# Designing a Minibinder Against Gp20: One Interface, Edit by Edit

One arginine sat at the heart of this site, in a loop of the target Gp20, with more arginines close by in sequence and on a neighboring strand. The binder was a 91-residue minibinder, and the question throughout was which of its side chains suited so positive a surface.

Target sequence, Gp20: MSQLWEILVPCNWNDGRPVRTRHHREWDRRVRSETGGLTVLAPGKGQWEHEGVLYRDRVIPVRIMATEEQMRRVADITIQHYEQLAVMFYLVSERAFIQDATEEQQSKFIRGFTSEPA

Starting binder sequence: SDEFEAEVMAVADEAQRLLDADQAEEAFAYLKSKGGEVAKRTDAEGEPYEEVTLRFKDPNNPNVKGPVINALYEDGDVLLSMRIVELLKSN

The predicted pose of the binder on its target:
Amino acid sequence: MSQLWEILVPCNWNDGRPVRTRHHREWDRRVRSETGGLTVLAPGKGQWEHEGVLYRDRVIPVRIMATEEQMRRVADITIQHYEQLAVMFYLVSERAFIQDATEEQQSKFIRGFTSEPA
Amino acid sequence: SDEFEAEVMAVADEAQRLLDADQAEEAFAYLKSKGGEVAKRTDAEGEPYEEVTLRFKDPNNPNVKGPVINALYEDGDVLLSMRIVELLKSN
């Protein structure tokens, strides 16, 4: 049994320029290396305030099954990777499950074998 | 100002709807059709990509930097980004 977390990933660098797809894909790879997997959700609206200025940026919610210790490391990675002053992450569910297909279930697949490393 | 912001968000939302429907090329073309400027770029490793930049100007605030919508076309995929910057005011 694991916990489900969500972390908000920016679409923009601090200077407003877009973050490139390749840069996001490298973050994905680093996070998968730490946690074994992630799920990227549709972008939402982020709002934050600094020194009398309101910024409204798109953000990408990413859900991760992980321990809090792993999420602290993911947060460190995210701060460094996106050059953010802070990153927001929070617990979505105290209980989250991955149930593997049994060998018997797999033997009945008509679309062939599916890789299990997520 | 609310009408202007709604216009900007409607464009961003339509581009996102196309991306959500797996219509990445259509999303990129949509932004171009709304007046987005296209640049062909090369990264530090020599890989080509395209960027469309759509800049909005609020007619009621012509001297304030307006919202920008960007999309990058890279490796058969589109990443949409948007930024709005506002100075906070006391009521």

The central arginine was the target's R20. Around it lay the target's R17, R22 and R25, with R56 and R58 on a strand, while P18, V19, G52 and L54 offered less polar surface. In the starting model, the binder's D43, Y49, L72 and E74 all met R20. Each step below edited the parent sequence, meaning the best design so far. Structures and outcomes alike were computed, and no experiment has tested any of them.

## Step 1: D75G and E86Q

The edits were D75G, in a binder loop, and E86Q, on its last strand. Predicted binding was sharply reduced, so the parent sequence stayed as it was. In the parent, D75 formed a salt bridge with the target's R25. E86 formed another with R56, packed against L54 and paired with L54 backbone to backbone. The variant gave no reliable pose, so its new contacts could not be read. Both edits removed a negative charge facing an arginine, which may have contributed.

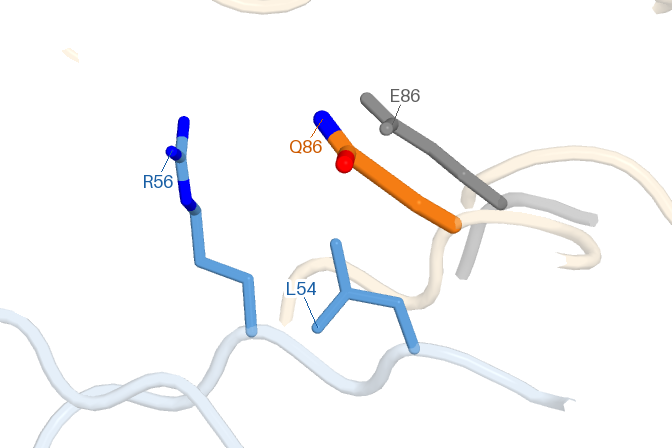
Close-up of E86Q with the target's L54 and R56; the old side chain is gray, the new one orange and the target's residues blue. Dashes in these pictures mark polar contacts in a single prediction; some don't hold up in repeat predictions, and the text doesn't count them.

## Step 2: N70I, L87I and K89P

Three edits came together: N70I on strand 3, L87I on strand 4 and K89P in the loop near the binder's end. Computed binding went down by a large margin, and the parent sequence was kept. N70 had packed against the target's P18, L87 had only brushed G52 and V53, and K89 had no lasting contact with the target. The model could not place the variant with confidence. Contacts this modest did not explain so large a drop, nor could it be assigned to any one edit.

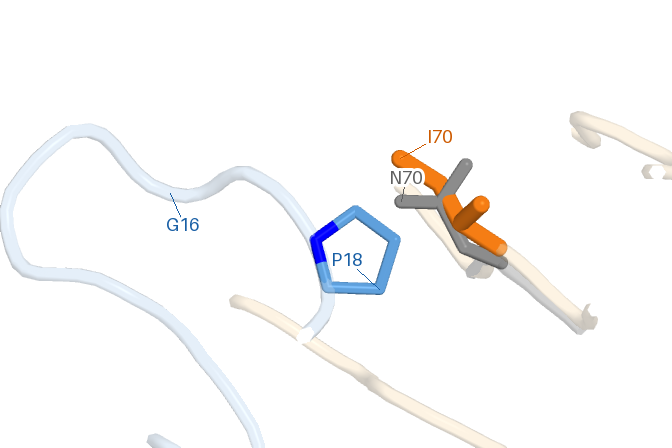
Close-up of N70I, with the variant laid onto the earlier design's pose, beside the target's G16 and P18.

## Step 3: N70I, V78A and L79Q

Here N70I was combined with V78A and L79Q, both on strand 4. Predicted binding was improved, and this variant became the parent sequence. L79 had made only glancing contact with the target, including V19, R20 and T21. Q79 packed against those three and hydrogen-bonded to T21. I70 lost the hold on P18, and A78 lightly touched T21. Elsewhere, E47 gained a salt bridge with R20, while D43 lost its salt bridge with R22 and both D43 and Y49 lost their packing on R20. A polar side chain at 79 probably suited T21 better than leucine, though the edits were not separated.

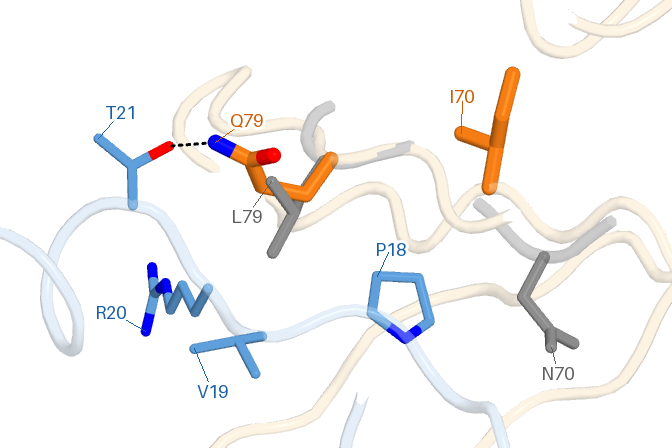
Close-up of L79Q and N70I, with the old binder laid onto the new pose, beside the target's P18, V19, R20 and T21.

## Step 4: Q79L and L87R

Q79L put leucine back at position 79, and L87R placed a positive charge further along the same strand. The result was a large fall in computed binding; neither edit was carried forward. In the parent, Q79 packed on the target's V19, R20 and T21 and hydrogen-bonded to T21, whereas L87 only grazed G52 and V53. No dependable pose emerged for the variant. Leucine's side chain cannot hydrogen-bond as glutamine's does, a likely part of the loss, but the effect of L87R was not isolated.

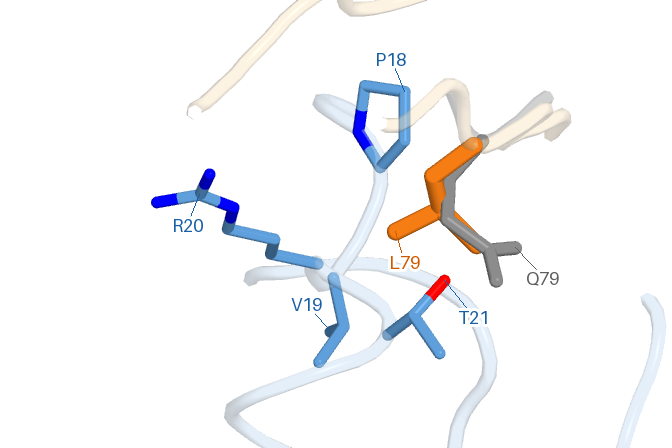
Close-up of Q79L, with the variant laid onto the earlier design's pose, beside the target's P18, V19, R20 and T21.

## Step 5: D43N, R83N and V85F

The edits were D43N on strand 1, with R83N and V85F on strand 4. Predicted binding was much reduced, leaving the parent sequence in place. R83 had been the busiest of the three: it formed a salt bridge with the target's D57, hydrogen-bonded to the backbone of N14, and packed against G16, Y55 and D57. V85 packed on Y55, and D43 at this stage lay only lightly against R20. The variant's own contacts remained uncertain. Asparagine at 83 is shorter and uncharged, so it probably could not replace arginine opposite D57.

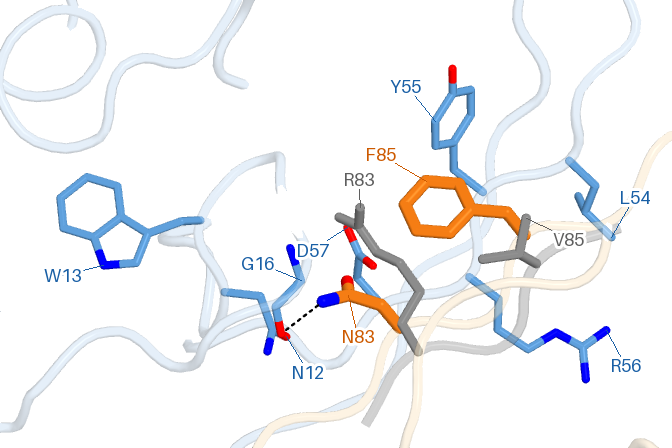
Close-up of R83N and V85F with the target's N12, W13, G16, L54, Y55, R56 and D57.

## Step 6: M82I and L88D

This step paired M82I on strand 4 with L88D in the loop that follows it. Computed binding went down, plainly but less drastically than in the previous step, and the parent sequence stood. I82 packed on the target's R58, where M82 had made only light contacts. L88 had packed on E49, G52 and L54 and shared a backbone hydrogen bond with G52; D88 kept only its packing on G52. The binder's E45 also lost its salt bridge with R22. A charged side chain at 88 probably suited this less polar patch, with E49 nearby, worse than leucine did.

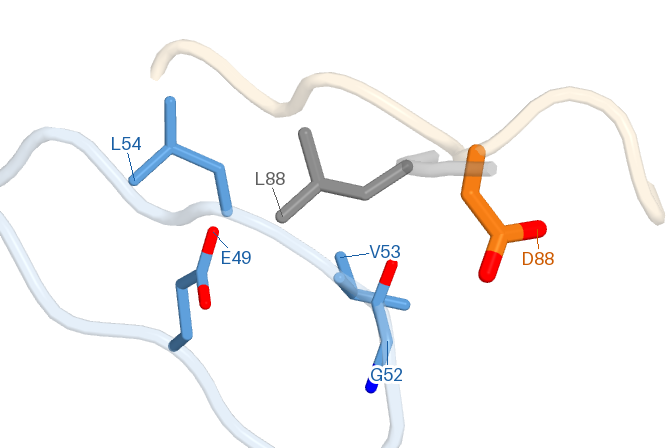
Close-up of L88D with the target's E49, G52, V53 and L54.

## Step 7: L18F, Q79G and K89P

L18F lay on helix 1, Q79G on strand 4 and K89P in the final loop. With all three in place, predicted binding was strongly reduced, and the parent sequence did not change. Neither L18 nor K89 had touched the target steadily. Q79 had, through packing on V19, R20 and T21 and a hydrogen bond to T21. The variant's pose was too uncertain to interpret. Glycine has no side chain with which to replace those contacts, which may explain part of the drop.

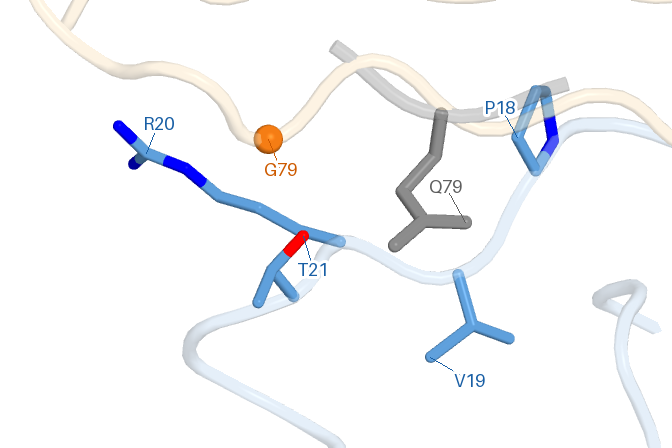
Close-up of Q79G, with the variant laid onto the earlier design's pose, beside the target's P18, V19, R20 and T21.

## Step 8: D13E, E47I and D75T

The edits were D13E on helix 1, E47I on strand 2 and D75T in a loop. They brought a steep decline in computed binding, so the parent sequence was retained. D13 had formed a salt bridge with the target's R58, and E47 had formed salt bridges with R20 and R22. D75 was by now only lightly in touch with R20. No trustworthy pose was available for the variant. D13E preserved the charge, but E47I put a neutral, greasy side chain opposite two arginines, a plausible cause that this combination could not prove.

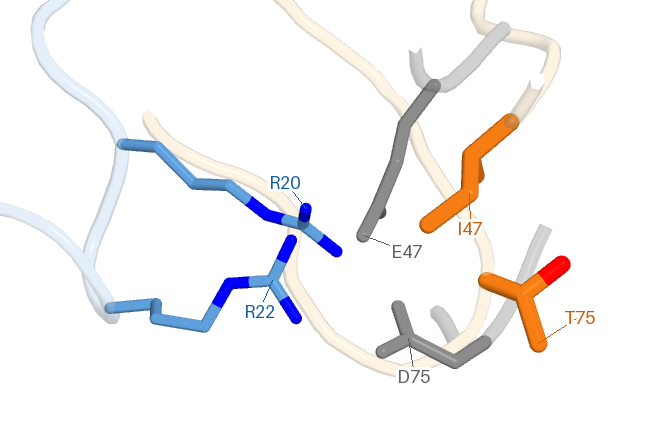
Close-up of E47I and D75T, with the variant laid onto the earlier design's pose, beside the target's R20 and R22.

## Step 9: M9E and L87I

M9E changed a helix 1 residue, and L87I a residue on strand 4. Predicted binding was improved, and both edits passed into the parent sequence. M9 had packed on the target's K45; E9 formed a salt bridge with it instead. L87 had lightly touched G52 and V53, and I87 still grazed G52. The attraction between glutamate and lysine offered a reasonable explanation, although L87I was never tested apart from it.

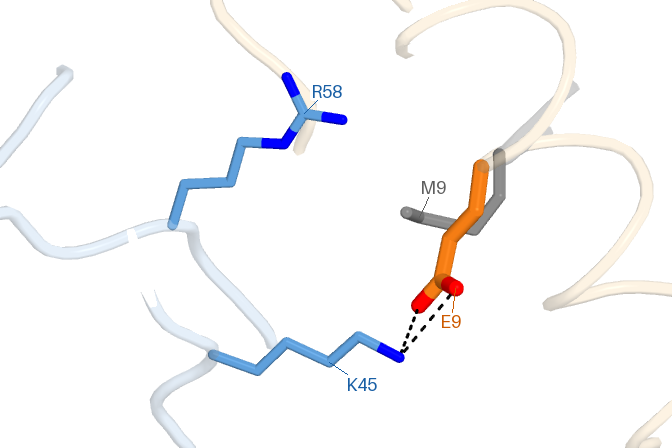
Close-up of M9E with the target's K45 and R58.

## Step 10: A12V, L18F and Y73D

Two edits, A12V and L18F, fell on helix 1, and Y73D on strand 3. Computed binding went up, and the variant became the parent sequence. V12 packed on the target's R58, which A12 had barely reached, perhaps because valine is larger. F18, like L18, had no steady contact. Y73 had packed on R20, while D73 only brushed it. Other contacts shifted too: Q16 hydrogen-bonded to R58, D43 regained its salt bridge with R22, and Y49 again packed on R20, but D13 lost its salt bridge with R58 and E47 lost those with R20 and R22. The gain belonged to the set, not to any single edit.

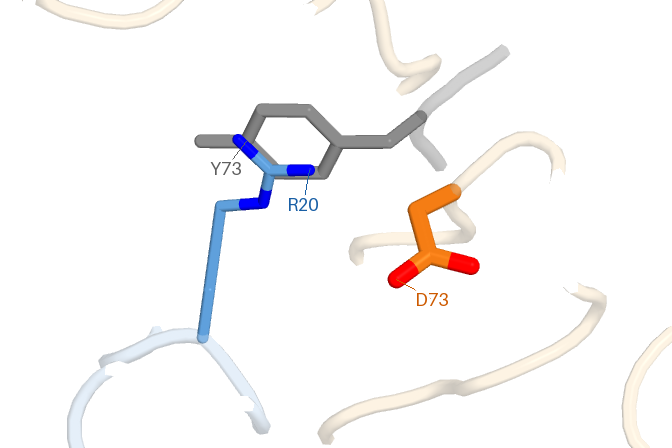
Close-up of Y73D with the target's R20.

## Step 11: D43E, A78Q and L88T

D43E sat on strand 1, A78Q on strand 4 and L88T in the final loop. Predicted binding was greatly reduced, and the parent sequence remained. D43 had packed on the target's R20 and formed salt bridges with R20 and R22; E43 kept only the salt bridge with R20. Q78 touched T21 as lightly as A78 had. T88 gained hydrogen bonds to E49 and to the backbone of G52, but lost leucine's packing on G52 and V53. E45 also lost its salt bridge with R22. One likely factor was that the longer glutamate at 43 fitted between the two arginines less well than aspartate.

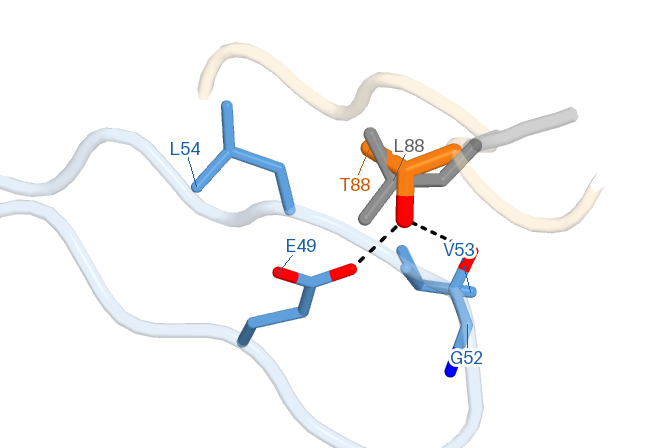
Close-up of L88T with the target's E49, G52, V53 and L54.

## Step 12: E45D, D73W and A78F

The edits were E45D in a loop, D73W on strand 3 and A78F on strand 4. Computed binding fell heavily, and none of them was adopted. D45 preserved the salt bridge with the target's R22, W73 packed on R20 where D73 had only brushed it, and F78 still touched T21 lightly. E47 even gained salt bridges with R20 and R22. Against this, D43 lost its salt bridge with R22, Y49 its packing on R20, and A71 its packing on P18. The contacts, gained and lost, did not account for a drop of this size.

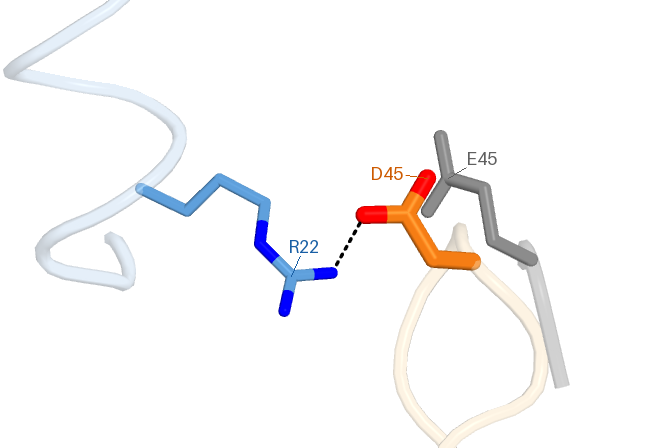
Close-up of E45D with the target's R22.

## Step 13: E51Y, A78R and I84Y

E51Y was on strand 2, with A78R and I84Y on strand 4. Predicted binding was again reduced by a wide margin, and the parent sequence was unchanged. E51 had formed a salt bridge with the target's R17; Y51 packed on P18 instead. R78 packed on H24 and V40 and formed a salt bridge with D28, while Y84 kept the backbone pairing with R56 and packed on it. Losses elsewhere included I69's packing on P18 and Q79's on V19. Giving up the negative charge opposite R17 may have cost more than the new contacts returned.

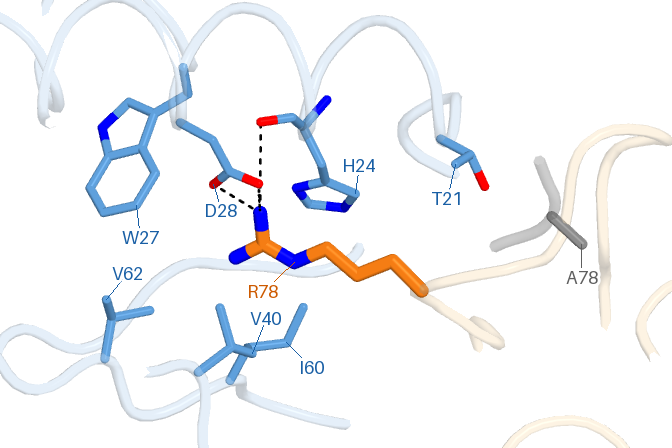
Close-up of A78R, with the old binder laid onto the new pose, beside the target's T21, H24, W27, D28, V40, I60 and V62.

## Step 14: E5Q, Y49F and D73Q

This combination placed E5Q on helix 1, Y49F on strand 2 and D73Q on strand 3. It lowered computed binding severely, and the parent sequence held. E5 had formed a salt bridge with the target's R56, Y49 had packed on R20, and D73 had lightly touched R20. The model offered no firm pose for the variant. Glutamine is neutral, so E5Q probably weakened the attraction to R56, but the shares of the other two edits were unknown.

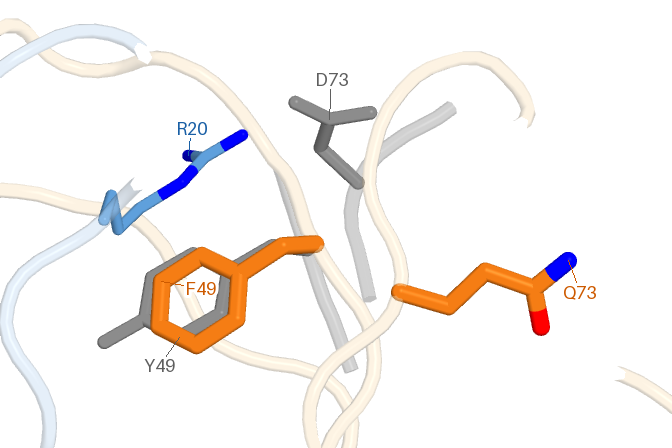
Close-up of Y49F and D73Q with the target's R20.

## Step 15: E9W, Y49D and D73Q

E9W was on helix 1, Y49D on strand 2 and D73Q on strand 3. Predicted binding was reduced, again by a large amount, so the parent sequence carried on. W9 packed on the target's K45, D57 and R58 in place of E9's salt bridge with K45. D49 formed a salt bridge with R20, where Y49 had packed, and Q73 packed on R20. D13 picked up a salt bridge with K45, but D43 lost its own with R20. With contacts both won and lost, the model gave no clear reason for the drop.

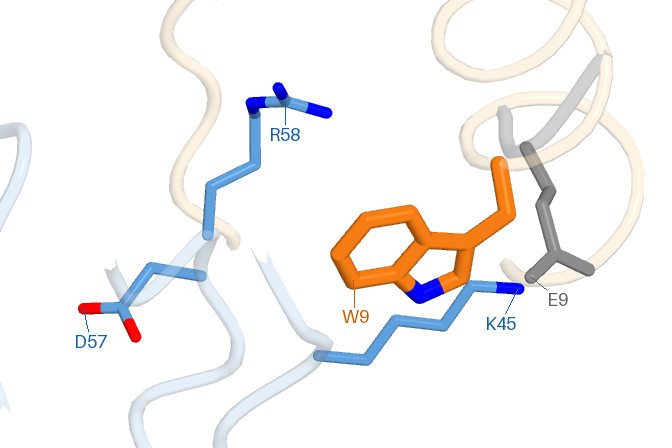
Close-up of E9W with the target's K45, D57 and R58.

## Step 16: D43K, E51D and Q79H

The edits were D43K on strand 1, E51D on strand 2 and Q79H on strand 4. Computed binding went down steeply, and the parent sequence was not replaced. D43 had formed salt bridges with the target's R20 and R22, E51 one with R17, and Q79 had packed on V19, R20 and T21 while hydrogen-bonding to T21. The variant's contacts could not be read reliably. Lysine at 43 would be expected to repel the arginines that aspartate attracted, a probable contributor among three edits.

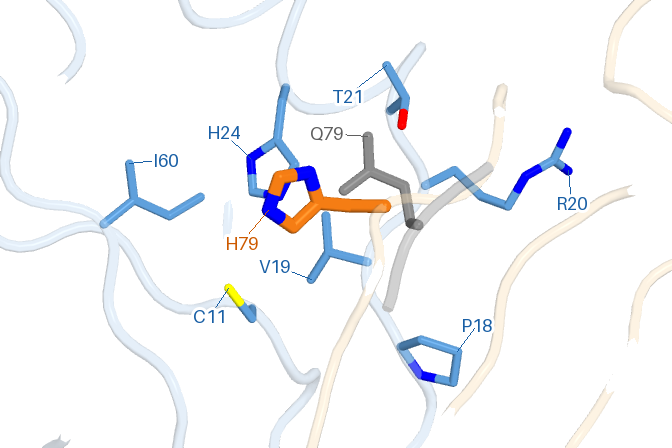
Close-up of Q79H with the target's C11, P18, V19, R20, T21, H24 and I60.

## The Final Design

The best design overall was the one reached at Step 10. It carried M9E, A12V, L18F, N70I, Y73D, V78A, L79Q and L87I, and its predicted binding was greatly improved over the start.

Final binder sequence: SDEFEAEVEAVVDEAQRFLDADQAEEAFAYLKSKGGEVAKRTDAEGEPYEEVTLRFKDPNNPNVKGPVIIALDEDGDAQLSMRIVEILKSN

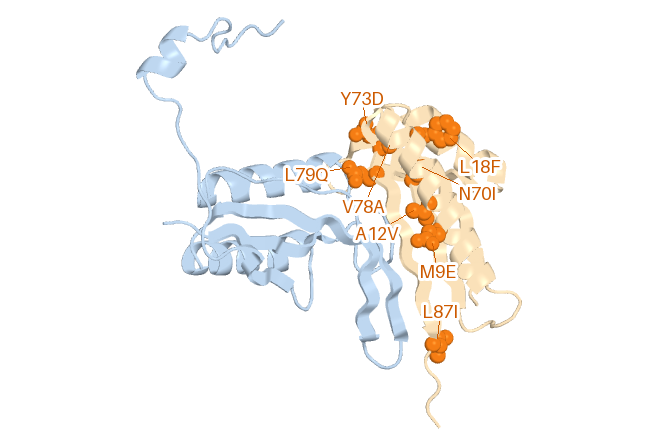
The whole final complex, with the target in pale blue, the binder in pale orange and the side chains that differ from the start as orange spheres.

## What This Target Wanted from a Binder

The predictions favored negative charge facing the target's basic residues. In the final model, D43 met R20 and R22, E45 met R22, E51 met R17, D77 met R25, E5 and E86 met R56, and E9 met K45. Aspartate was the favored choice at 43: asparagine, glutamate and lysine each appeared only in sets that lowered predicted binding. Charge was not the whole story, since D13 and E47 lost salt bridges in a step that improved it.

Position 79 favored glutamine, which packed beside R20 and hydrogen-bonded to T21; the sets with leucine, glycine or histidine there all did worse. Position 83 favored arginine, which reached D57 and the backbone of N14. Position 88 favored leucine against G52, V53 and L54, as both aspartate and threonine came with losses. Valine at 12 and tyrosine at 49 added packing on R58 and R20.

The predictions advised against neutral or positive replacements for the acidic residues facing arginines, and against larger side chains at 78, where glutamine, phenylalanine and arginine all arrived in losing sets. K89P also appeared only in sharply reduced sets, though K89 made no steady contact. Because edits were always combined, these remained leads rather than proofs. New contacts alone were a poor guide: several variants gained them and were still predicted to bind less well.